Interviewer: The target is a Pseudomonas AHH domain-containing protein: MNRNLGGIKYDNLQAHHIIPEEVWKENITFLGDIGIGGNMDHKENGVLMPDSPAKANQMRRQFYHCGSHAAYSKEVQEEIDAIASDYYDNDITKEQARQRISAIQSRNRALLKSPAIPGLSPVRLS

The starting nanobody is: EVQLVESGGGLVQAGGFLRLSCELRGSIFSIFLMAWFRQAPGKEREFVAGMRLNTDYAEFVKGRFTISRDNAKSTVYLQMSSLKPEDTAIYFCARGYLGTPDLGPDDMKYWGRGTQVTVSS

Structure prediction before any mutation:
């Protein structure tokens, strides 16, 4: 799949940054310091998302992305802030910081790809 | 400013019922894991039940406790039945980190103050 930045649709699906672009850019100095500043568009930071409840039902997905997701972004920002704090306090190494970033991406990908639960309506990522 | 407010604890006879409630304030509710833990005197805090999309239960409570949520009220419930004296503990509500796969205490970002459940014989 040939993916573009900024949530450009591909084949009626939205490619999503798991760490949102606004969060990545806010933290670009820290992510650069740990050697992953250029990785915003790598597949590890991407997931295809339904863009409506109807599409979520069609894809048998529990979550869809339509519009802003300030609560999601705030949570990601807070976790990255904690990792950066630990790194600059010399509590963790660059490799440990990268591993914690990767863990955020893995966890949130699994959440975002959650299969639909029978009887439960699709949930907008907020 | 995120707060978890538990209620519904109290004294109950063995075999009885209680319904605990936990309201999440200052945070969006519907995408997060909500969990109940308990801590008896002199023991470690232990997982009881959790819910994000699916439910999970500790083995010692399966068939007796039911977790549920009401997204409109930002509230998670623990319906407790067939209570035993060994269920006596402080019950804590917790909200997980976004997307957390695990149900340990270290996987919870916010904690309530707890509500006492006492089961007499």
């Amino acid at each position: 799949m040939n993916r573009n930045l900024g949530g450009i649709k591909y084949d009626n699906l939205q490619a999503h940054h798991i760490i949102p672009e606004e969060v990545w850019k806010e933290n670009i100095t820290f992510l650069g310091d740990i050697g992953i500043g250029g990785n915003m568009d790598h597949k590890e930071n991407g997931v295809l998302m339904p863009d409506s409840p109807a599409k979520a039902n069609q894809m048998r997905r529990q979550f869809y992305h339509c519009g802003s997701h300030a609560a999601y972004s705030k949570e990601v920002q807070e976790e990255i802030d904690a990792i950066a704090s630990d790194y600059y306090d010399n509590d963790i190494t660059k490799e440990q910081a990268r591993q914690r970033i990767s863990a955020i991406q893995s966890r949130n990908r699994a959440l975002l790809k959650s299969p639909a639960i029978p009887g439960l309506s699709p949930v907008r990522l907020s | 400013e995120v707060q978890l407010v538990e209620s519904g604890g109290g004294l109950v006879q063995a075999g009885g019922f209680l319904r605990l409630s936990c309201e999440l304030r200052g945070s969006i509710f519907s995408i997060f894991l909500m969990a109940w833990f308990r801590q008896a005197p002199g023991k470690e805090r232990e997982f009881v039940a959790g819910m994000r999309l699916n439910t999970d239960y500790a083995e010692f409570v399966k068939g007796r406790f039911t977790i549920s949520r009401d997204n409109a009220k930002s509230t998670v419930y623990l319906q407790m039945s067939s209570l035993k004296p060994e269920d006596t503990a402080i019950y804590f509500c917790a909200r997980g980190y976004l997307g957390t796969p695990d149900l340990g205490p270290d996987d919870m970002k916010y904690w309530g103050r707890g509500t006492q459940v006492t089961v007499s014989s």

How does it sit?

Designer: The structures and binding outcomes here are all computed predictions, not measurements. Numbering each chain sequentially, the binder's CDR3 lies against target helices, with L98 among target Y72, E75, N108 and L111. Binder R95 forms a salt bridge with target E75, and binder K109 with E75 and E78. CDR1 and CDR2 reach the target loops around F63.

Interviewer: Binder G99 in CDR3 grazes target R107, N108 and L111. Is G99T likely to strengthen binding?

Designer: No, it probably weakens it greatly. No reliable pose emerges. The loop may need glycine's small size or backbone freedom.

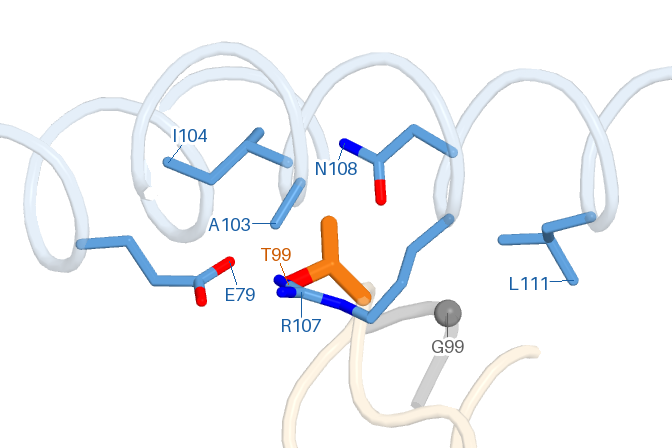
G99T on the parent's pose near target R107, N108 and L111, with the old side chain gray, the new orange and target residues blue. In every panel, a dashed line is a polar contact in that particular model; some don't hold up in repeat predictions, and the text doesn't count them.

Interviewer: In CDR1, S27 has no steady contact and I31 rests on target F63. Might S27A with I31S bind more poorly?

Designer: Yes, far poorer binding is expected. Losing nonpolar contact with target F63 could matter, but neither replacement is isolated here.

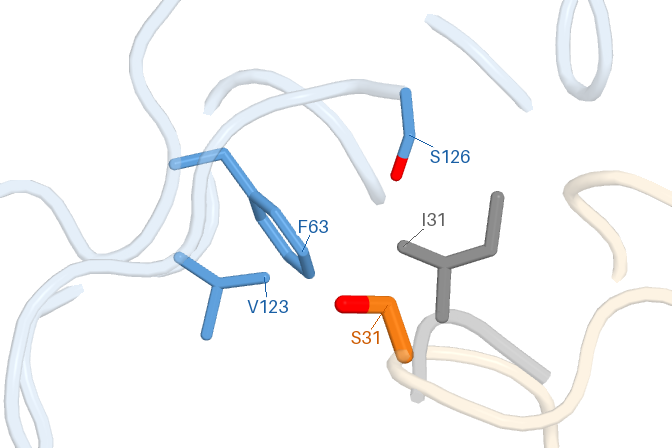
I31S on the parent's pose, near target F63, V123 and S126.

Interviewer: Binder F32 meets target E75, and R52 in CDR2 meets target L111. Would F32Y with R52Y compromise the hold?

Designer: Yes, likely severely. The candidate has no dependable placement, so contacts cannot show whether one tyrosine or both fit badly.

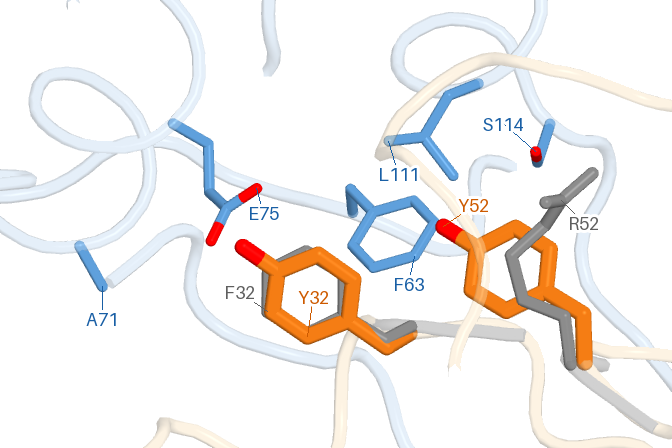
F32Y and R52Y on the parent's pose, near target E75 and L111.

Interviewer: Binder Y110 in CDR3 brushes target E78. Is Y110R, with F32W beside target E75, worse than the parent?

Designer: Yes, it is predicted to be far worse. Tryptophan may crowd the helix, or removing the ring at 110 may hurt.

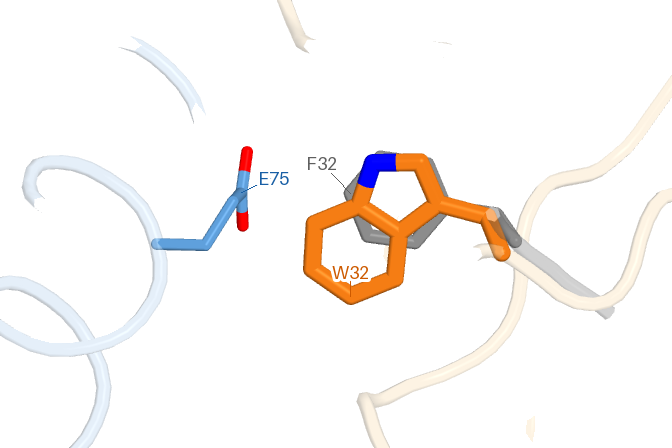
F32W beside target E75.

Interviewer: Binder P101 in CDR3 leans on target R107. Is P101E likely to strengthen binding?

Designer: No, it is probably neutral, so the parent stays. Glutamate finds no steady partner despite the nearby positive charge, and binder L53 loses target Q62. The proline contact seems dispensable.

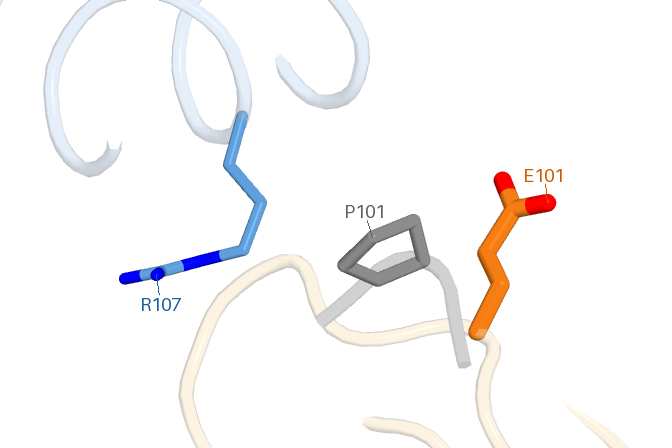
P101E beside target R107.

Interviewer: Might Y110I alone, changing that light contact with target E78, bind more poorly?

Designer: Yes, poorer binding is expected, with an uncertain pose. A flat ring may suit this edge better than a branched side chain.

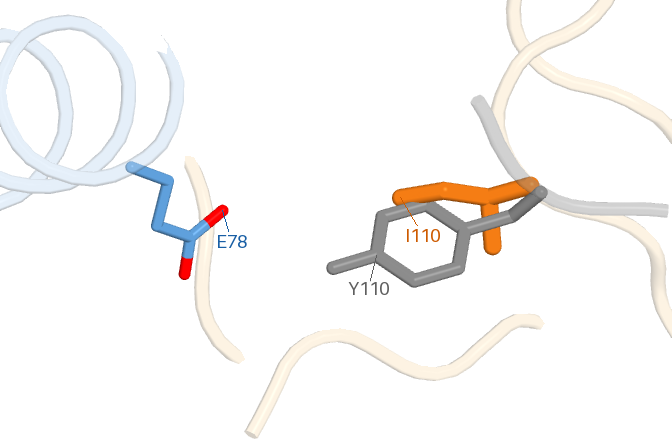
Y110I beside target E78.

Interviewer: Binder L98 nestles among target Y72, E75, N108 and L111. Would L98A compromise the hold?

Designer: Yes, likely by a lot. Alanine probably leaves empty the space that leucine fills between the target helices.

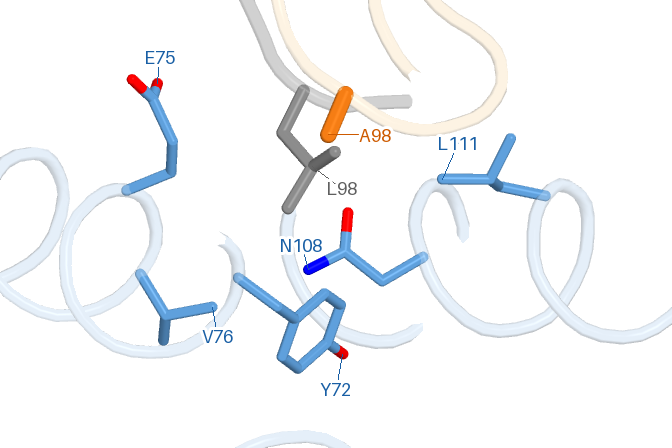
L98A on the parent's pose, among target Y72, E75, N108 and L111.

Interviewer: Is R52S with Y110F, changing the contacts with target L111 and E78 respectively, worse than the parent?

Designer: Yes, predicted binding is worse. Serine may be too short to reach target L111, though the two effects cannot be separated.

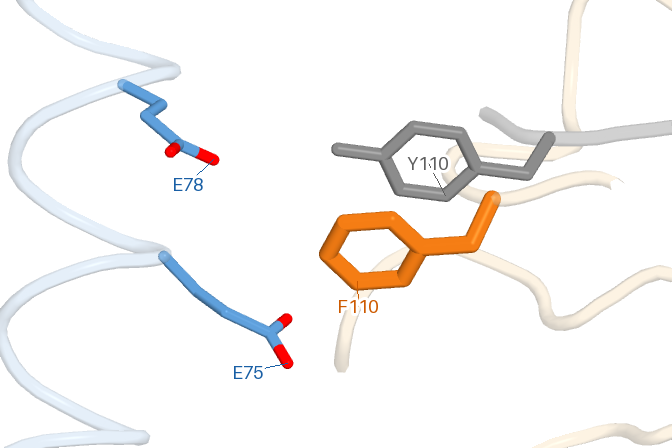
Y110F near target E75 and E78.

Interviewer: Binder T100 in CDR3 just reaches target R107. Is T100E likely to strengthen binding?

Designer: No, it probably weakens it, and no trustworthy pose shows why. As at binder position 101, an acid near this arginine brings no gain.

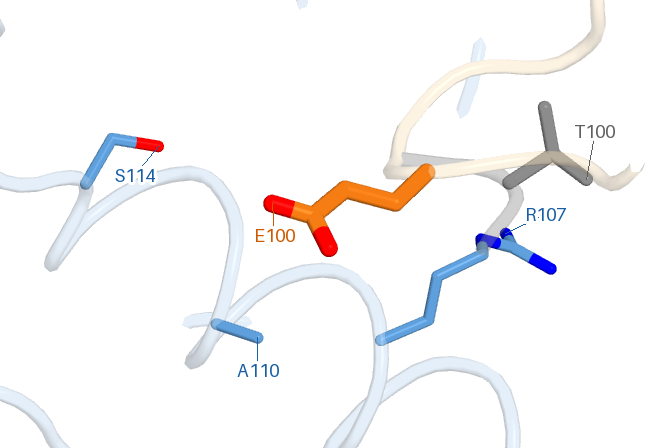
T100E near target R107, A110 and S114.

Interviewer: Binder I28 touches target A71 and S126, L98 sits between the helices, and T100 skims target R107. Might I28T, L98V and T100N together bind more poorly?

Designer: Yes, much poorer binding is expected. Valine may lack leucine's reach, although the other replacements could contribute.

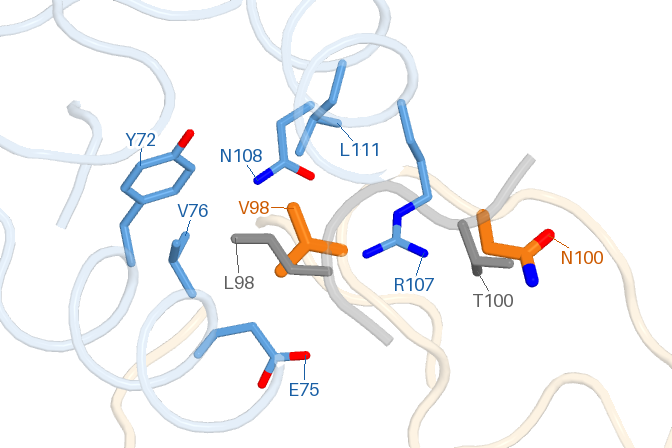
L98V and T100N near target Y72, E75, R107 and L111.

Interviewer: Would F32R, replacing the ring against target E75, compromise the hold?

Designer: Yes, likely badly. Arginine could in principle pair with that glutamate, but no settled pose appears. Its length, or repulsion from target R107, may interfere.

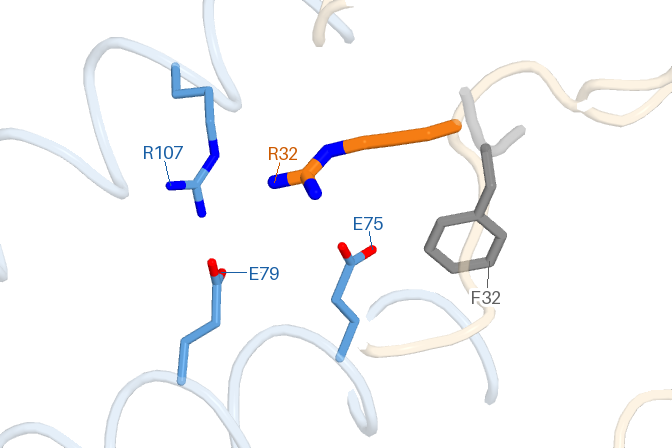
F32R near target E75, E79 and R107.

Interviewer: Binder S30 in CDR1 grazes target V123, while F32 meets target E75 and Y110 brushes target E78. Is the candidate with S30I, F32T and Y110F worse than the parent?

Designer: No, it is predicted to bind better and becomes the parent. The pose shifts: I30 lies against target F63 and L120, T32 has no steady contact, and F110 meets target E75. Binder S27 gains a hydrogen bond to target E75, I28 trades target A71 for Y72, and R52 leaves target L111. New nonpolar contact and less bulk at 32 may both help, but the credit is shared.

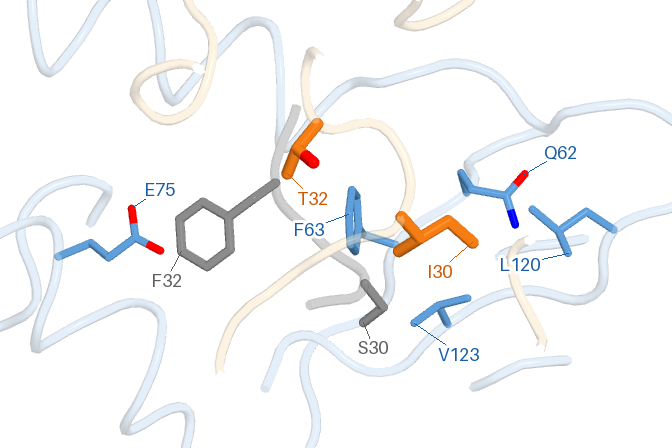
S30I and F32T near target F63, E75 and L120.

Interviewer: In this parent, Y97 touches target E79. Binder L98 contacts target Y72, E75 and L111, with a backbone hydrogen bond to target R107, which binder G99 grazes. Are Y97V, L98R and G99L likely to strengthen binding?

Designer: No, they probably weaken it greatly. Burying a charge and enlarging the glycine could each disrupt CDR3's fit.

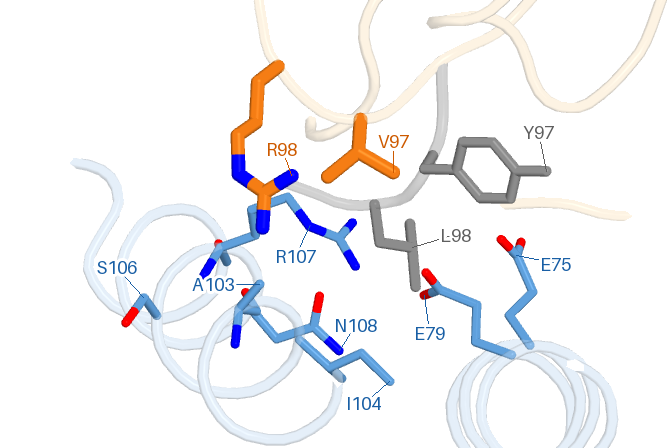
L98R and Y97V on the parent's pose, near target E75, E79 and R107.

Interviewer: Binder R95 pairs with target E75, and G99 lies close to target R107 and L111. Might R95H with G99L bind more poorly?

Designer: Yes, far poorer binding is expected. Histidine, shorter and mostly uncharged, probably loses the salt bridge, while leucine may crowd the helix.

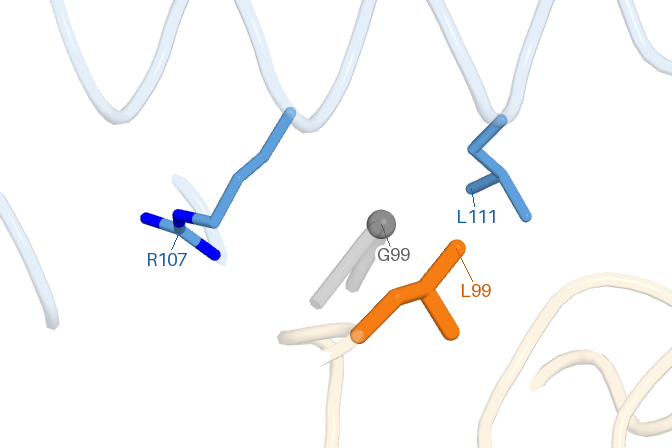
G99L on the parent's pose, near target R107 and L111.

Interviewer: Binder I30 covers target F63 and L120, and L98 sits against target Y72 and L111. Would I30G with L98A compromise the hold?

Designer: Yes, likely severely. Both patches lose nonpolar bulk, and L98A may suffice, given its effect on the starting design.

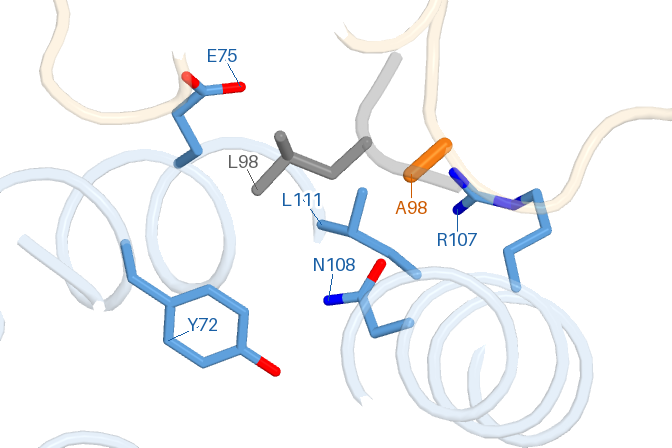
L98A on the parent's pose, among target Y72, E75, R107 and L111.

Interviewer: Is the candidate with I30T, R95F and L98A, altering those same patches and the salt bridge to target E75, worse than the parent?

Designer: Yes, far worse by prediction. Losing both the charge and the leucine plausibly unseats CDR3, so this says little about threonine.

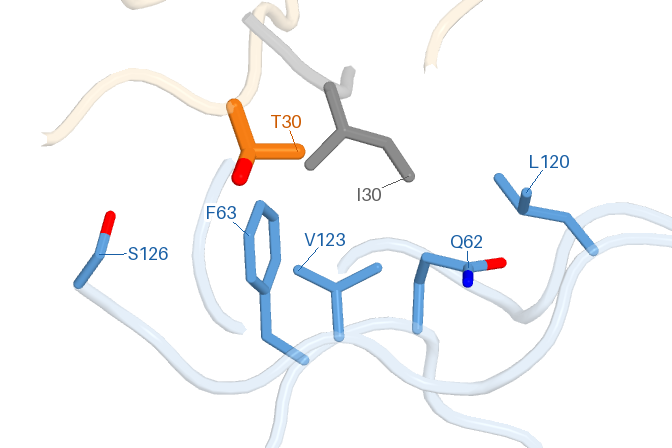
I30T on the parent's pose, near target F63, L120 and V123.

Interviewer: Binder S27 hydrogen-bonds to target E75, and I30 contacts target F63 and L120. Is S27A with I30T likely to strengthen binding?

Designer: Yes, likely, and both carry forward. A27 only skims target E75, T30 contacts target F63 and V123, and binder I31 loses target L111. The hydrogen bond appears dispensable and threonine may fit the loops better, but the contacts do not clearly explain the gain.

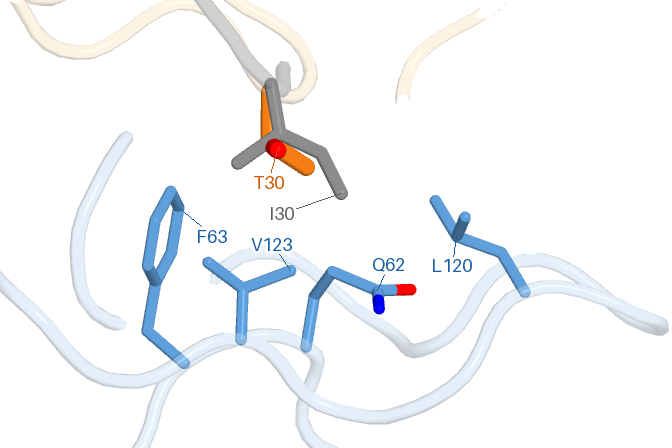
I30T near target Q62, F63, L120 and V123.

Interviewer: Binder I31 now touches target Q62, F63, S114 and I117. Might I31S bind more poorly?

Designer: No, it should bind better, and it is kept. S31 retains target F63, though binder T30 loses it, and binder R52 gains a hydrogen bond to the backbone of target A110. A smaller residue may let CDR2 settle closer. S27A with I31S is strongly unfavorable in the starting design, so their value seems to depend on the surrounding replacements.

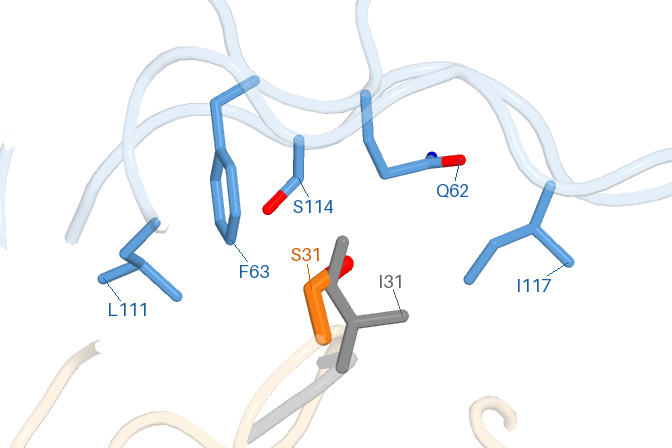
I31S near target Q62, F63, S114 and I117.

Interviewer: Which design is best overall?

Designer: The one carrying S27A, S30T, I31S, F32T and Y110F, with a confidently modeled interface and far better predicted binding than the start: EVQLVESGGGLVQAGGFLRLSCELRGAIFTSTLMAWFRQAPGKEREFVAGMRLNTDYAEFVKGRFTISRDNAKSTVYLQMSSLKPEDTAIYFCARGYLGTPDLGPDDMKFWGRGTQVTVSS

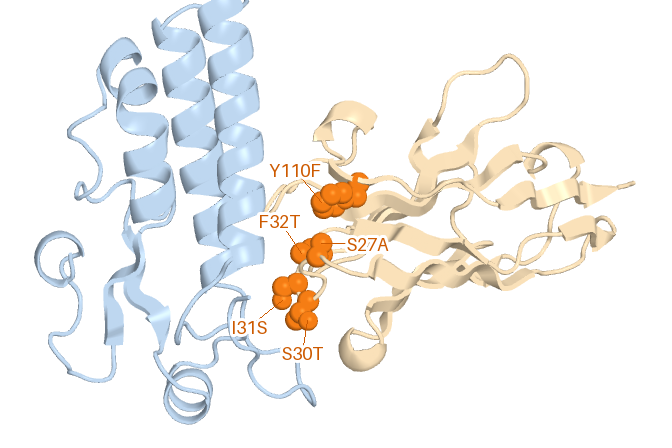
The final complex, with the target pale blue, the binder pale orange and the changed side chains as orange spheres.

Interviewer: What does this target want from a binder?

Designer: The predictions favor a CDR3 with leucine at 98 against target Y72 and L111, glycine at 99, and positive R95 and K109 facing target E75 and E78. Aromatic Y97 and F110 lie on target E79 and E75. Of these binder positions, only 98, 99 and 110 have support from single replacements.

Toward the target loops, they favor small side chains at binder 27, 30, 31 and 32 in combination. Nonpolar binder I28 then meets target F63 and Y72, and binder R52 hydrogen-bonds to target A110 and S114.

They argue against shortening binder L98, enlarging G99, putting arginine at 32 or removing the ring at 110, and they give no reward for acids placed near target R107.